A binder for the chromo domain of human chromodomain-helicase-DNA-binding protein 2 faces a mixed surface, on which aliphatic and aromatic side chains lie among charged, mostly acidic ones. It must cover the nonpolar groups without depriving their polar neighbors of partners. Here a helical minibinder of 77 residues was mutated in successive variants, each built on and compared with the best design so far, called the parent. All structures and outcomes described are computed predictions, not experimental findings.

Target sequence: ETIEKVLDSRLGKKGATGASTTVYAIEANGDPSGDFDTEKDEGEIQYLIKWKGWSYIHSTWESEESLQQQKVKGLKKLENFKKKEDEIKQWLG

Starting binder: NPPNLSLRQQVEALGQLIRILLRRGPAYNEIVQEVVEEVLSVAERFGVDPEVVREKVRGMKSGEEILDKLLKVARSN

Folding the sequences together gives this model.
């Protein structure tokens, strides 16, 4: 699978990523990160990924670790997104 | 490719994505338009004329206003 775009980021419940987190699955079944308790659960940074060849309703939340384990193409898109996020944070801070 | 969901469910799901993108600011407006086009494609698959929907949202300047209109169309069908 190839990353087309990175749409958003969040602090999510560790492991609440992948196929159960499609835009349509979250609507149908709820977000697996929806009961995330920052005091009790381990968290991780997650990114909303638009996949090449798949419509927006198939976008998923992924961690950088899960993307690397899946050996996805287009990780430069993630690095560019992270760089832009850091630049915005610097200007605001 | 489409999930086994009703028109209303798919529009509501894509609507939540639109809300996420709108919170990120105007740099995401082109992506919002791409998602709106996907909503129109879903509507067409369920027999709703995409030109009718496009006319209802023509000239609207707020993504929230566009989303509200699309959800009303989905509820009516």
């Amino acid at each position: 699978e190839t990353i087309e775009k990175v749409l958003d980021s969040r602090l999510g419940k560790k492991g609440a990523t992948g196929a159960s987190t499609t835009v349509y699955a979250i609507e149908a079944n709820g977000d697996p990160s929806g009961d995330f308790d920052t005091e009790k659960d381990e968290g991780e940074i997650q990114y909303l990924i638009k996949w090449k060849g798949w419509s927006y309703i198939h976008s998923t939340w992924e961690s950088e670790e899960s993307l690397q384990q899946q050996k996805v193409k287009g990780l430069k898109k993630l690095e560019n997104f992270k760089k832009k996020e850091d630049e915005i944070k610097q200007w605001l801070g | 490719n489409p999930p086994n969901l009703s028109l209303r469910q798919q529009v509501e799901a894509l609507g939540q994505l639109i809300r996420i993108l709108l919170r990120r600011g105007p740099a995401y407006n082109e992506i919002v338009q791409e998602v709106v086009e996907e909503v129109l494609s879903v509507a067409e698959r369920f027999g709703v004329d995409p030109e009718v929907v496009r006319e209802k949202v023509r000239g609207m300047k707020s993504g929230e206003e566009i989303l509200d209109k699309l959800l009303k169309v989905a509820r009516s069908n």

In the starting model, the binder's first two helices lay against the target, and its N-terminal loop reached target Tyr24 and His58. Mutations always refer to the binder.

The first variant, p.Asn1Gln + p.Gln16Ala + p.Val35Ile + p.Asp68Glu, left predicted binding about the same and was not kept. Gln1 retained a hydrogen bond to target His58, made through the backbone. Ile35 rested on target Tyr56 as valine had, Ala16 gave up only a glancing contact with target Glu27, and position 68 stayed out of the interface.

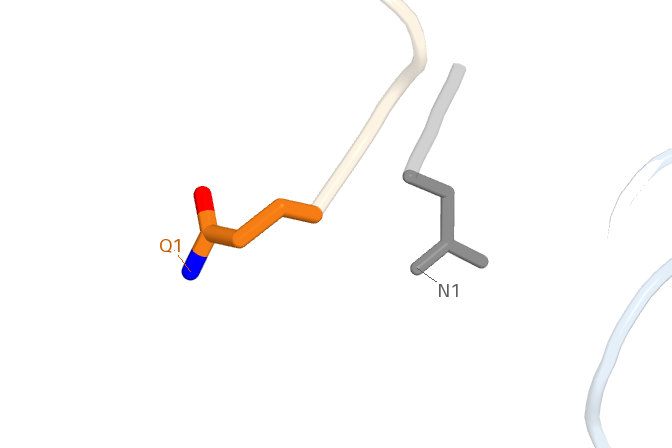
Close-up of p.Asn1Gln, with the old side chain gray and the new one orange; target residues, blue in close-ups, are too distant to appear here. The close-ups each come from a single predicted structure, whose polar contacts are dashed; the text follows the consensus of the predictions, so the two can differ.

With p.Gln16Arg + p.Glu30Gln + p.Gln33Arg + p.Pro50Ala, the modelled interface improved slightly, and this variant became the parent. In the first helix, Gln16 had only grazed target Glu27, whereas the longer, positively charged arginine formed a salt bridge with it. Binder Leu17 meanwhile lost contact with target Val23. The bridge may have helped, but its effect was not separated from those of the three mutations outside the interface.

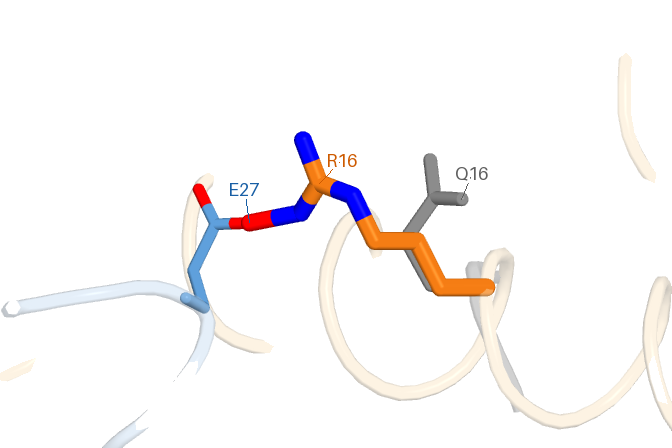
The p.Gln16Arg mutation, shown with target Glu27.

The predicted effect of p.Gln30Lys + p.Arg33Lys + p.Val52Ala + p.Glu64Arg was neutral, so the parent stood. None of these helical positions made a persistent contact with the target before or after mutation.

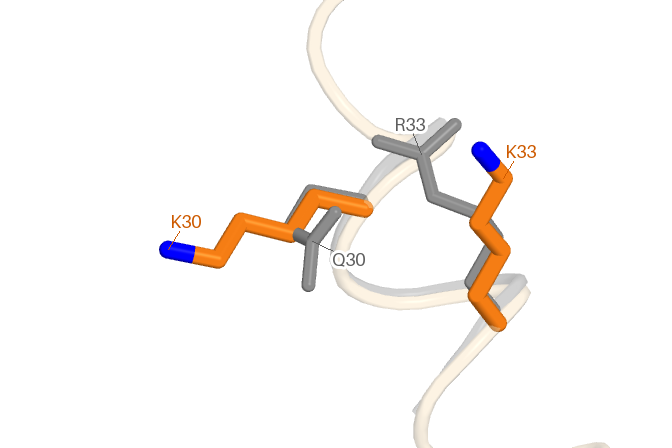
The p.Gln30Lys and p.Arg33Lys mutations, with no target residue near enough to draw.

Introducing p.Arg58Lys + p.Glu64Gln gave an equivalent predicted binder, which was set aside. Both sites, in the third and fourth helices, lay outside the interface. In the N-terminal loop, Asn1 gained a hydrogen bond to target His58 while Pro2 left target Tyr24 and Ile57, with no evident net consequence.

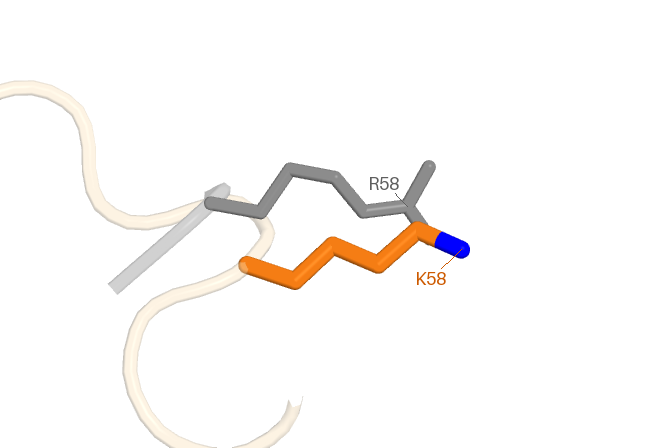
The p.Arg58Lys mutation, with no target residue in range.

The variant p.Val35Ile + p.Asp68Glu was a better predicted binder and replaced the parent. Isoleucine, one carbon larger than valine, kept the second helix's contact with target Tyr56, and Glu68 had no target partner. Target Leu7 gained contact with binder Leu17 and lost it with binder Tyr28. These small shifts do not clearly explain the gain. Both mutations had also appeared in the neutral first variant, so their value probably depended on the surrounding sequence.

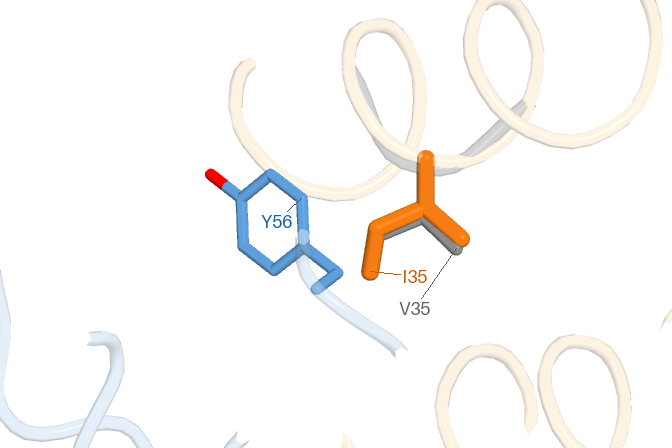
The p.Val35Ile mutation beside target Tyr56.

On introducing p.Leu5Lys + p.Leu14Met + p.Arg16Tyr + p.Glu38His, the modelled interface deteriorated sharply, and the variant was discarded. Glu38, in the second helix, had hydrogen-bonded to target Ser55 and to the backbone of target Tyr56 and Ile57; histidine merely lay against Ser55. A carboxylate is well suited to accepting bonds from backbone amides at the start of a helix, so its removal is a likely, though unisolated, cause. Lys5 and Met14 kept their predecessors' partners, while Tyr16 exchanged the salt bridge for packing and a hydrogen bond to target Trp61.

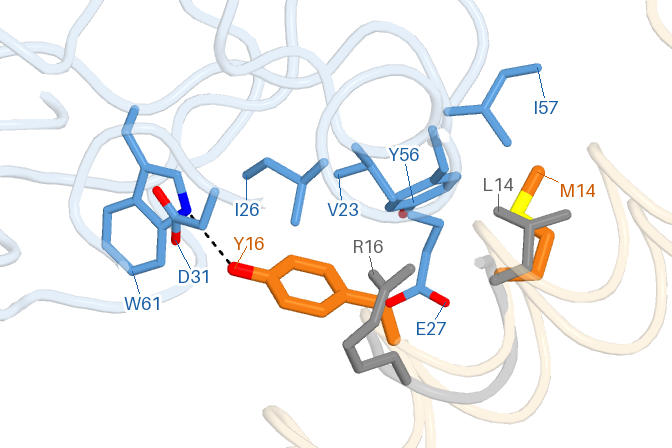
The p.Arg16Tyr and p.Leu14Met mutations among target Val23, Ile26, Glu27, Asp31, Tyr56, Ile57 and Trp61.

The combination p.Ala27Glu + p.Ile35Val + p.Ala43Phe + p.Val52Ala was predicted to boost binding and was carried forward. Position 35 returned to valine, still against target Tyr56, so isoleucine was not required there. The other three residues had no lasting contact with the target. They might have altered the binder's own helical packing, but the interface contacts offer no explanation.

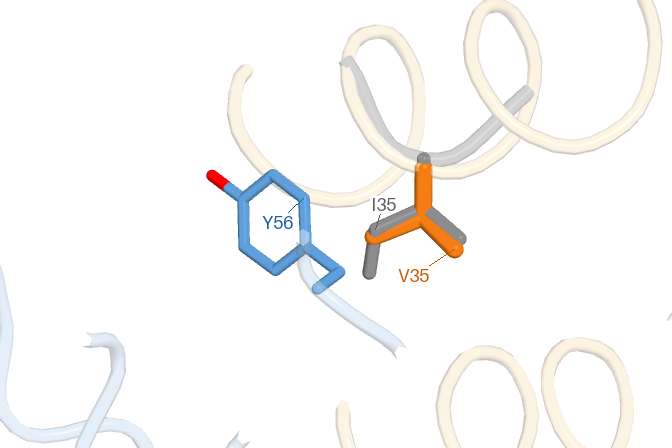
The p.Ile35Val mutation beside target Tyr56.

For p.Asn1Gly + p.Leu17Ile + p.Glu34Lys + p.Val35Leu, the predicted effect was strongly negative, and the parent was retained. Glu34, in the second helix, had formed a salt bridge with target Lys5 and had both packed against and hydrogen-bonded to target Tyr56. Lys34 kept only a marginal contact with that ring. This loss plausibly outweighed any relief of repulsion from nearby target Glu4. Ile17 and Leu35 still reached Tyr56, but binder Leu14 no longer did, so altered packing may have contributed. Gly1 lost a faint contact with target His58.

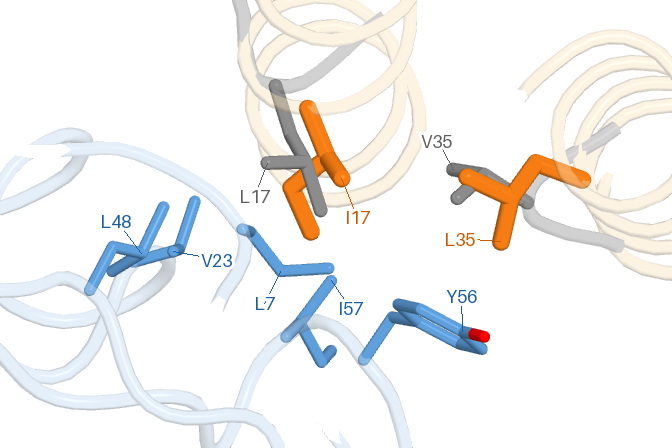
The p.Leu17Ile and p.Val35Leu mutations with target Leu7, Val23, Leu48, Tyr56 and Ile57.

The pair p.Arg16Tyr + p.Lys69Glu made little difference to predicted binding and was not adopted. Tyr16 surrendered the salt bridge to target Glu27, but settled against target Val23 and Ile26 and hydrogen-bonded to target Trp61, apparently an even trade. Position 69 did not engage the target. This tolerance suggests that Tyr16 was not the main fault in the earlier variant containing His38.

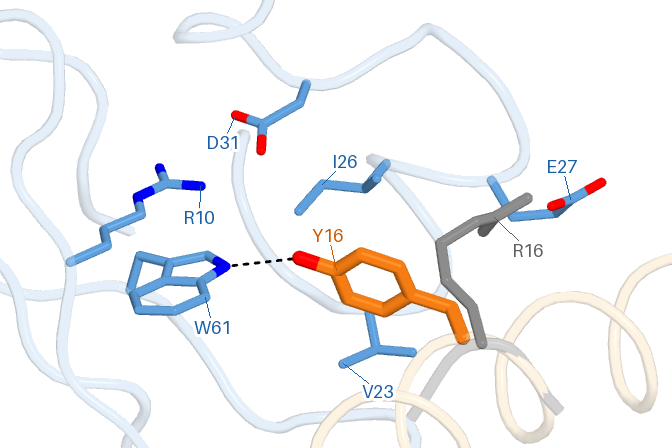
The p.Arg16Tyr mutation with target Arg10, Val23, Ile26, Glu27, Asp31 and Trp61.

Combining p.Ala13Ser + p.Glu27Pro + p.Ile31Thr + p.Val35Ile produced a poorer predicted binder, which was dropped. Ala13 had fitted against target Val23, Glu27 and Ile57, and serine lost the Glu27 contact. Ile31 had spanned target Lys5, Leu7 and Tyr56; threonine hydrogen-bonded to Lys5 and stayed on Tyr56 but no longer reached Leu7. Making two packing residues polar may have been costly, and proline at binder position 27 could have disturbed the second helix. Ile35, previously tolerated, remained on target Tyr56.

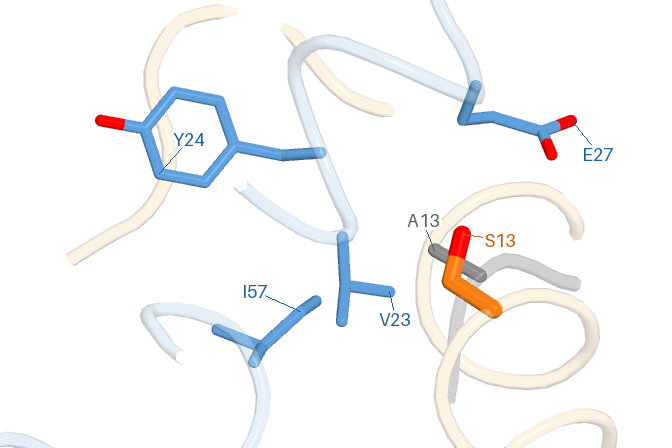
The p.Ala13Ser mutation with target Val23, Tyr24, Glu27 and Ile57.

With p.Arg16Glu + p.Glu27Ala + p.Gln30Glu + p.Glu64Arg, the modelled interface was neither better nor worse, and the parent remained. Glu16 lost the salt bridge to target Glu27 and found no replacement, while the other sites stayed clear of the target. Since even charge reversal was tolerated in this combination, the bridge appeared to contribute little.

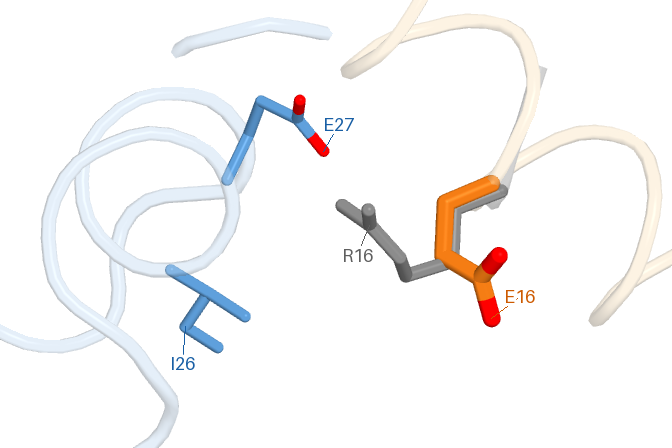
The p.Arg16Glu mutation near target Ile26 and Glu27.

The mutations p.Val35Leu + p.Glu38Asp were predicted to diminish binding and were rejected. Aspartate has glutamate's charge but is one methylene shorter. It only brushed target Ser55 and Tyr56, and the hydrogen bonds made by Glu38 disappeared, suggesting that reach matters as well as charge. Leu35 may share the blame: it kept its own contact with target Tyr56, but in both variants carrying it, binder Leu14 lost contact with that ring.

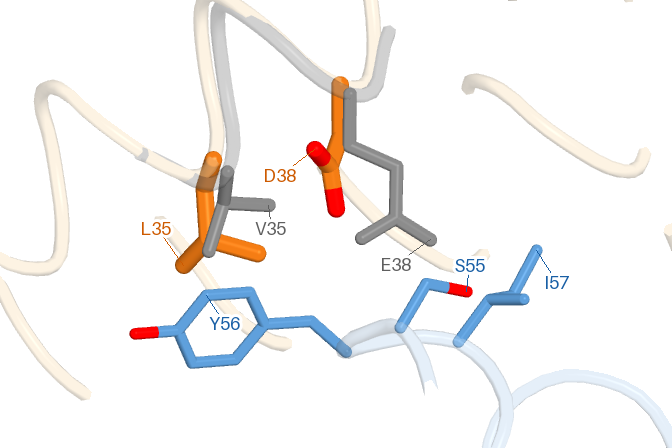
The p.Glu38Asp and p.Val35Leu mutations with target Ser55, Tyr56 and Ile57.

The variant p.Gln9Asn + p.Arg24Asp had a negative predicted effect and was not kept. Arg24, in the first helix, had lain against target Asp8 and Phe81 and formed salt bridges with target Asp8 and Glu85. Aspartate lost these interactions and placed a negative charge near Asp8. Position 9 only skimmed target Glu27 in either form, making position 24 the likelier cause.

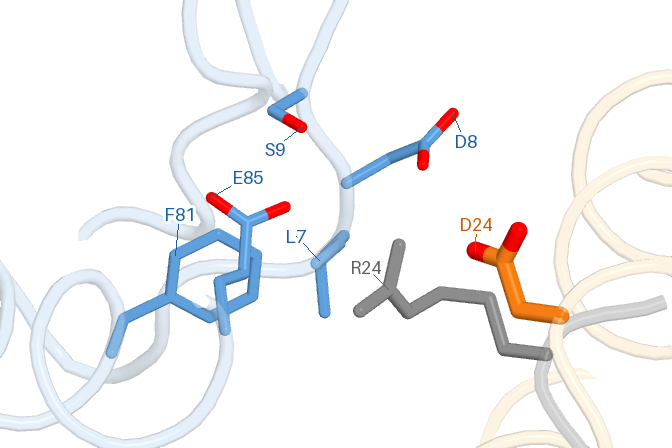
The p.Arg24Asp mutation with target Leu7, Asp8, Ser9, Phe81 and Glu85.

Together, p.Pro2Leu + p.Ala13Tyr + p.Leu14Lys + p.Ile31Ala gave a far poorer predicted binder, so the parent stayed. The binder shifted on the target. Tyr13 met target Ile26 and Asp31 instead of alanine's partners, as though the ring could not fit the original space. Lys14 left target Tyr56 and paired with target Glu27, Ala31 lost target Lys5 and Leu7, and the loop bearing Leu2 came away from target Tyr24. The new polar contacts evidently did not compensate, although no single mutation can be held responsible.

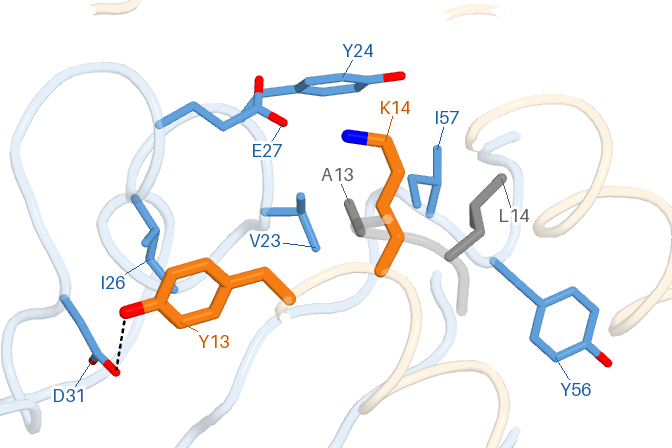
The p.Ala13Tyr and p.Leu14Lys mutations with target Val23, Tyr24, Ile26, Glu27, Asp31, Tyr56 and Ile57.

After p.Leu14Ile + p.Arg24Lys, predicted binding was essentially unchanged, and the parent was kept. Ile14 held target Ile57 but not Tyr56, and binder Arg16 lost its salt bridge. Lys24 gave up target Phe81 and Glu85 yet preserved the bridge to target Asp8. Set beside the aspartate variant, this suggests that a positive charge near Asp8 was the main requirement at position 24.

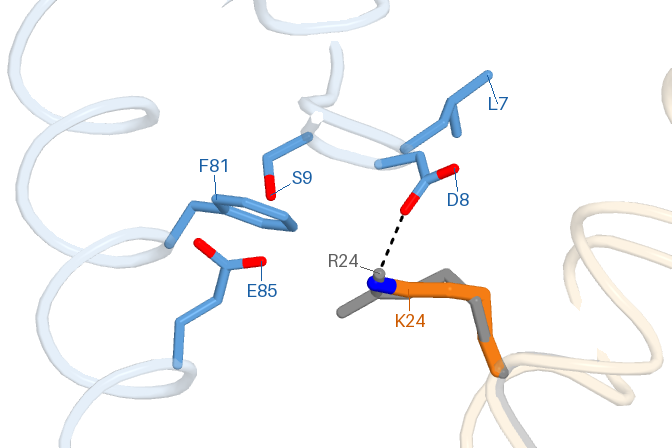
The p.Arg24Lys mutation with target Leu7, Asp8, Ser9, Phe81 and Glu85.

The best design overall was therefore the seventh variant, a far better predicted binder than the start, with a confidently modelled interface. Its net mutations were p.Gln16Arg + p.Ala27Glu + p.Glu30Gln + p.Gln33Arg + p.Ala43Phe + p.Pro50Ala + p.Val52Ala + p.Asp68Glu. Of these residues only Arg16 steadily touched the target, so direct contacts leave much of the gain unexplained.

Final binder: NPPNLSLRQQVEALGRLIRILLRRGPEYNQIVREVVEEVLSVFERFGVDAEAVREKVRGMKSGEEILEKLLKVARSN

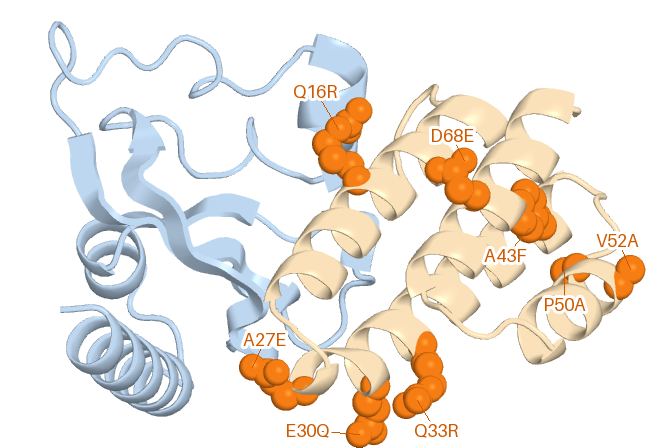
The final complex, with the target pale blue, the binder pale orange and side chains that differ from the start as orange spheres.

For this target, the predictions favor a nonpolar center flanked by matched polar groups. Binder Ala13, Leu14, Leu17, Leu21, Ile31 and Val35 cover target Leu7, Val23, Tyr56 and Ile57, while the N-terminal loop rests on target Tyr24. Position 13 appears to need a small nonpolar side chain and position 31 a larger aliphatic one; position 14 accepts leucine or isoleucine, and position 35 valine or isoleucine. Around this center, the models prefer glutamate at 38 to reach target Ser55 and the adjoining backbone, glutamate at 34 for target Lys5 and Tyr56, and arginine or lysine at 24 for target Asp8. Position 16 is permissive. Although the evidence comes from combined mutations, the predictions argue against shortening or replacing Glu38, reversing the charge at 24 or 34, placing bulk at 13 or leucine at 35, and trimming the central packing residues or making them polar.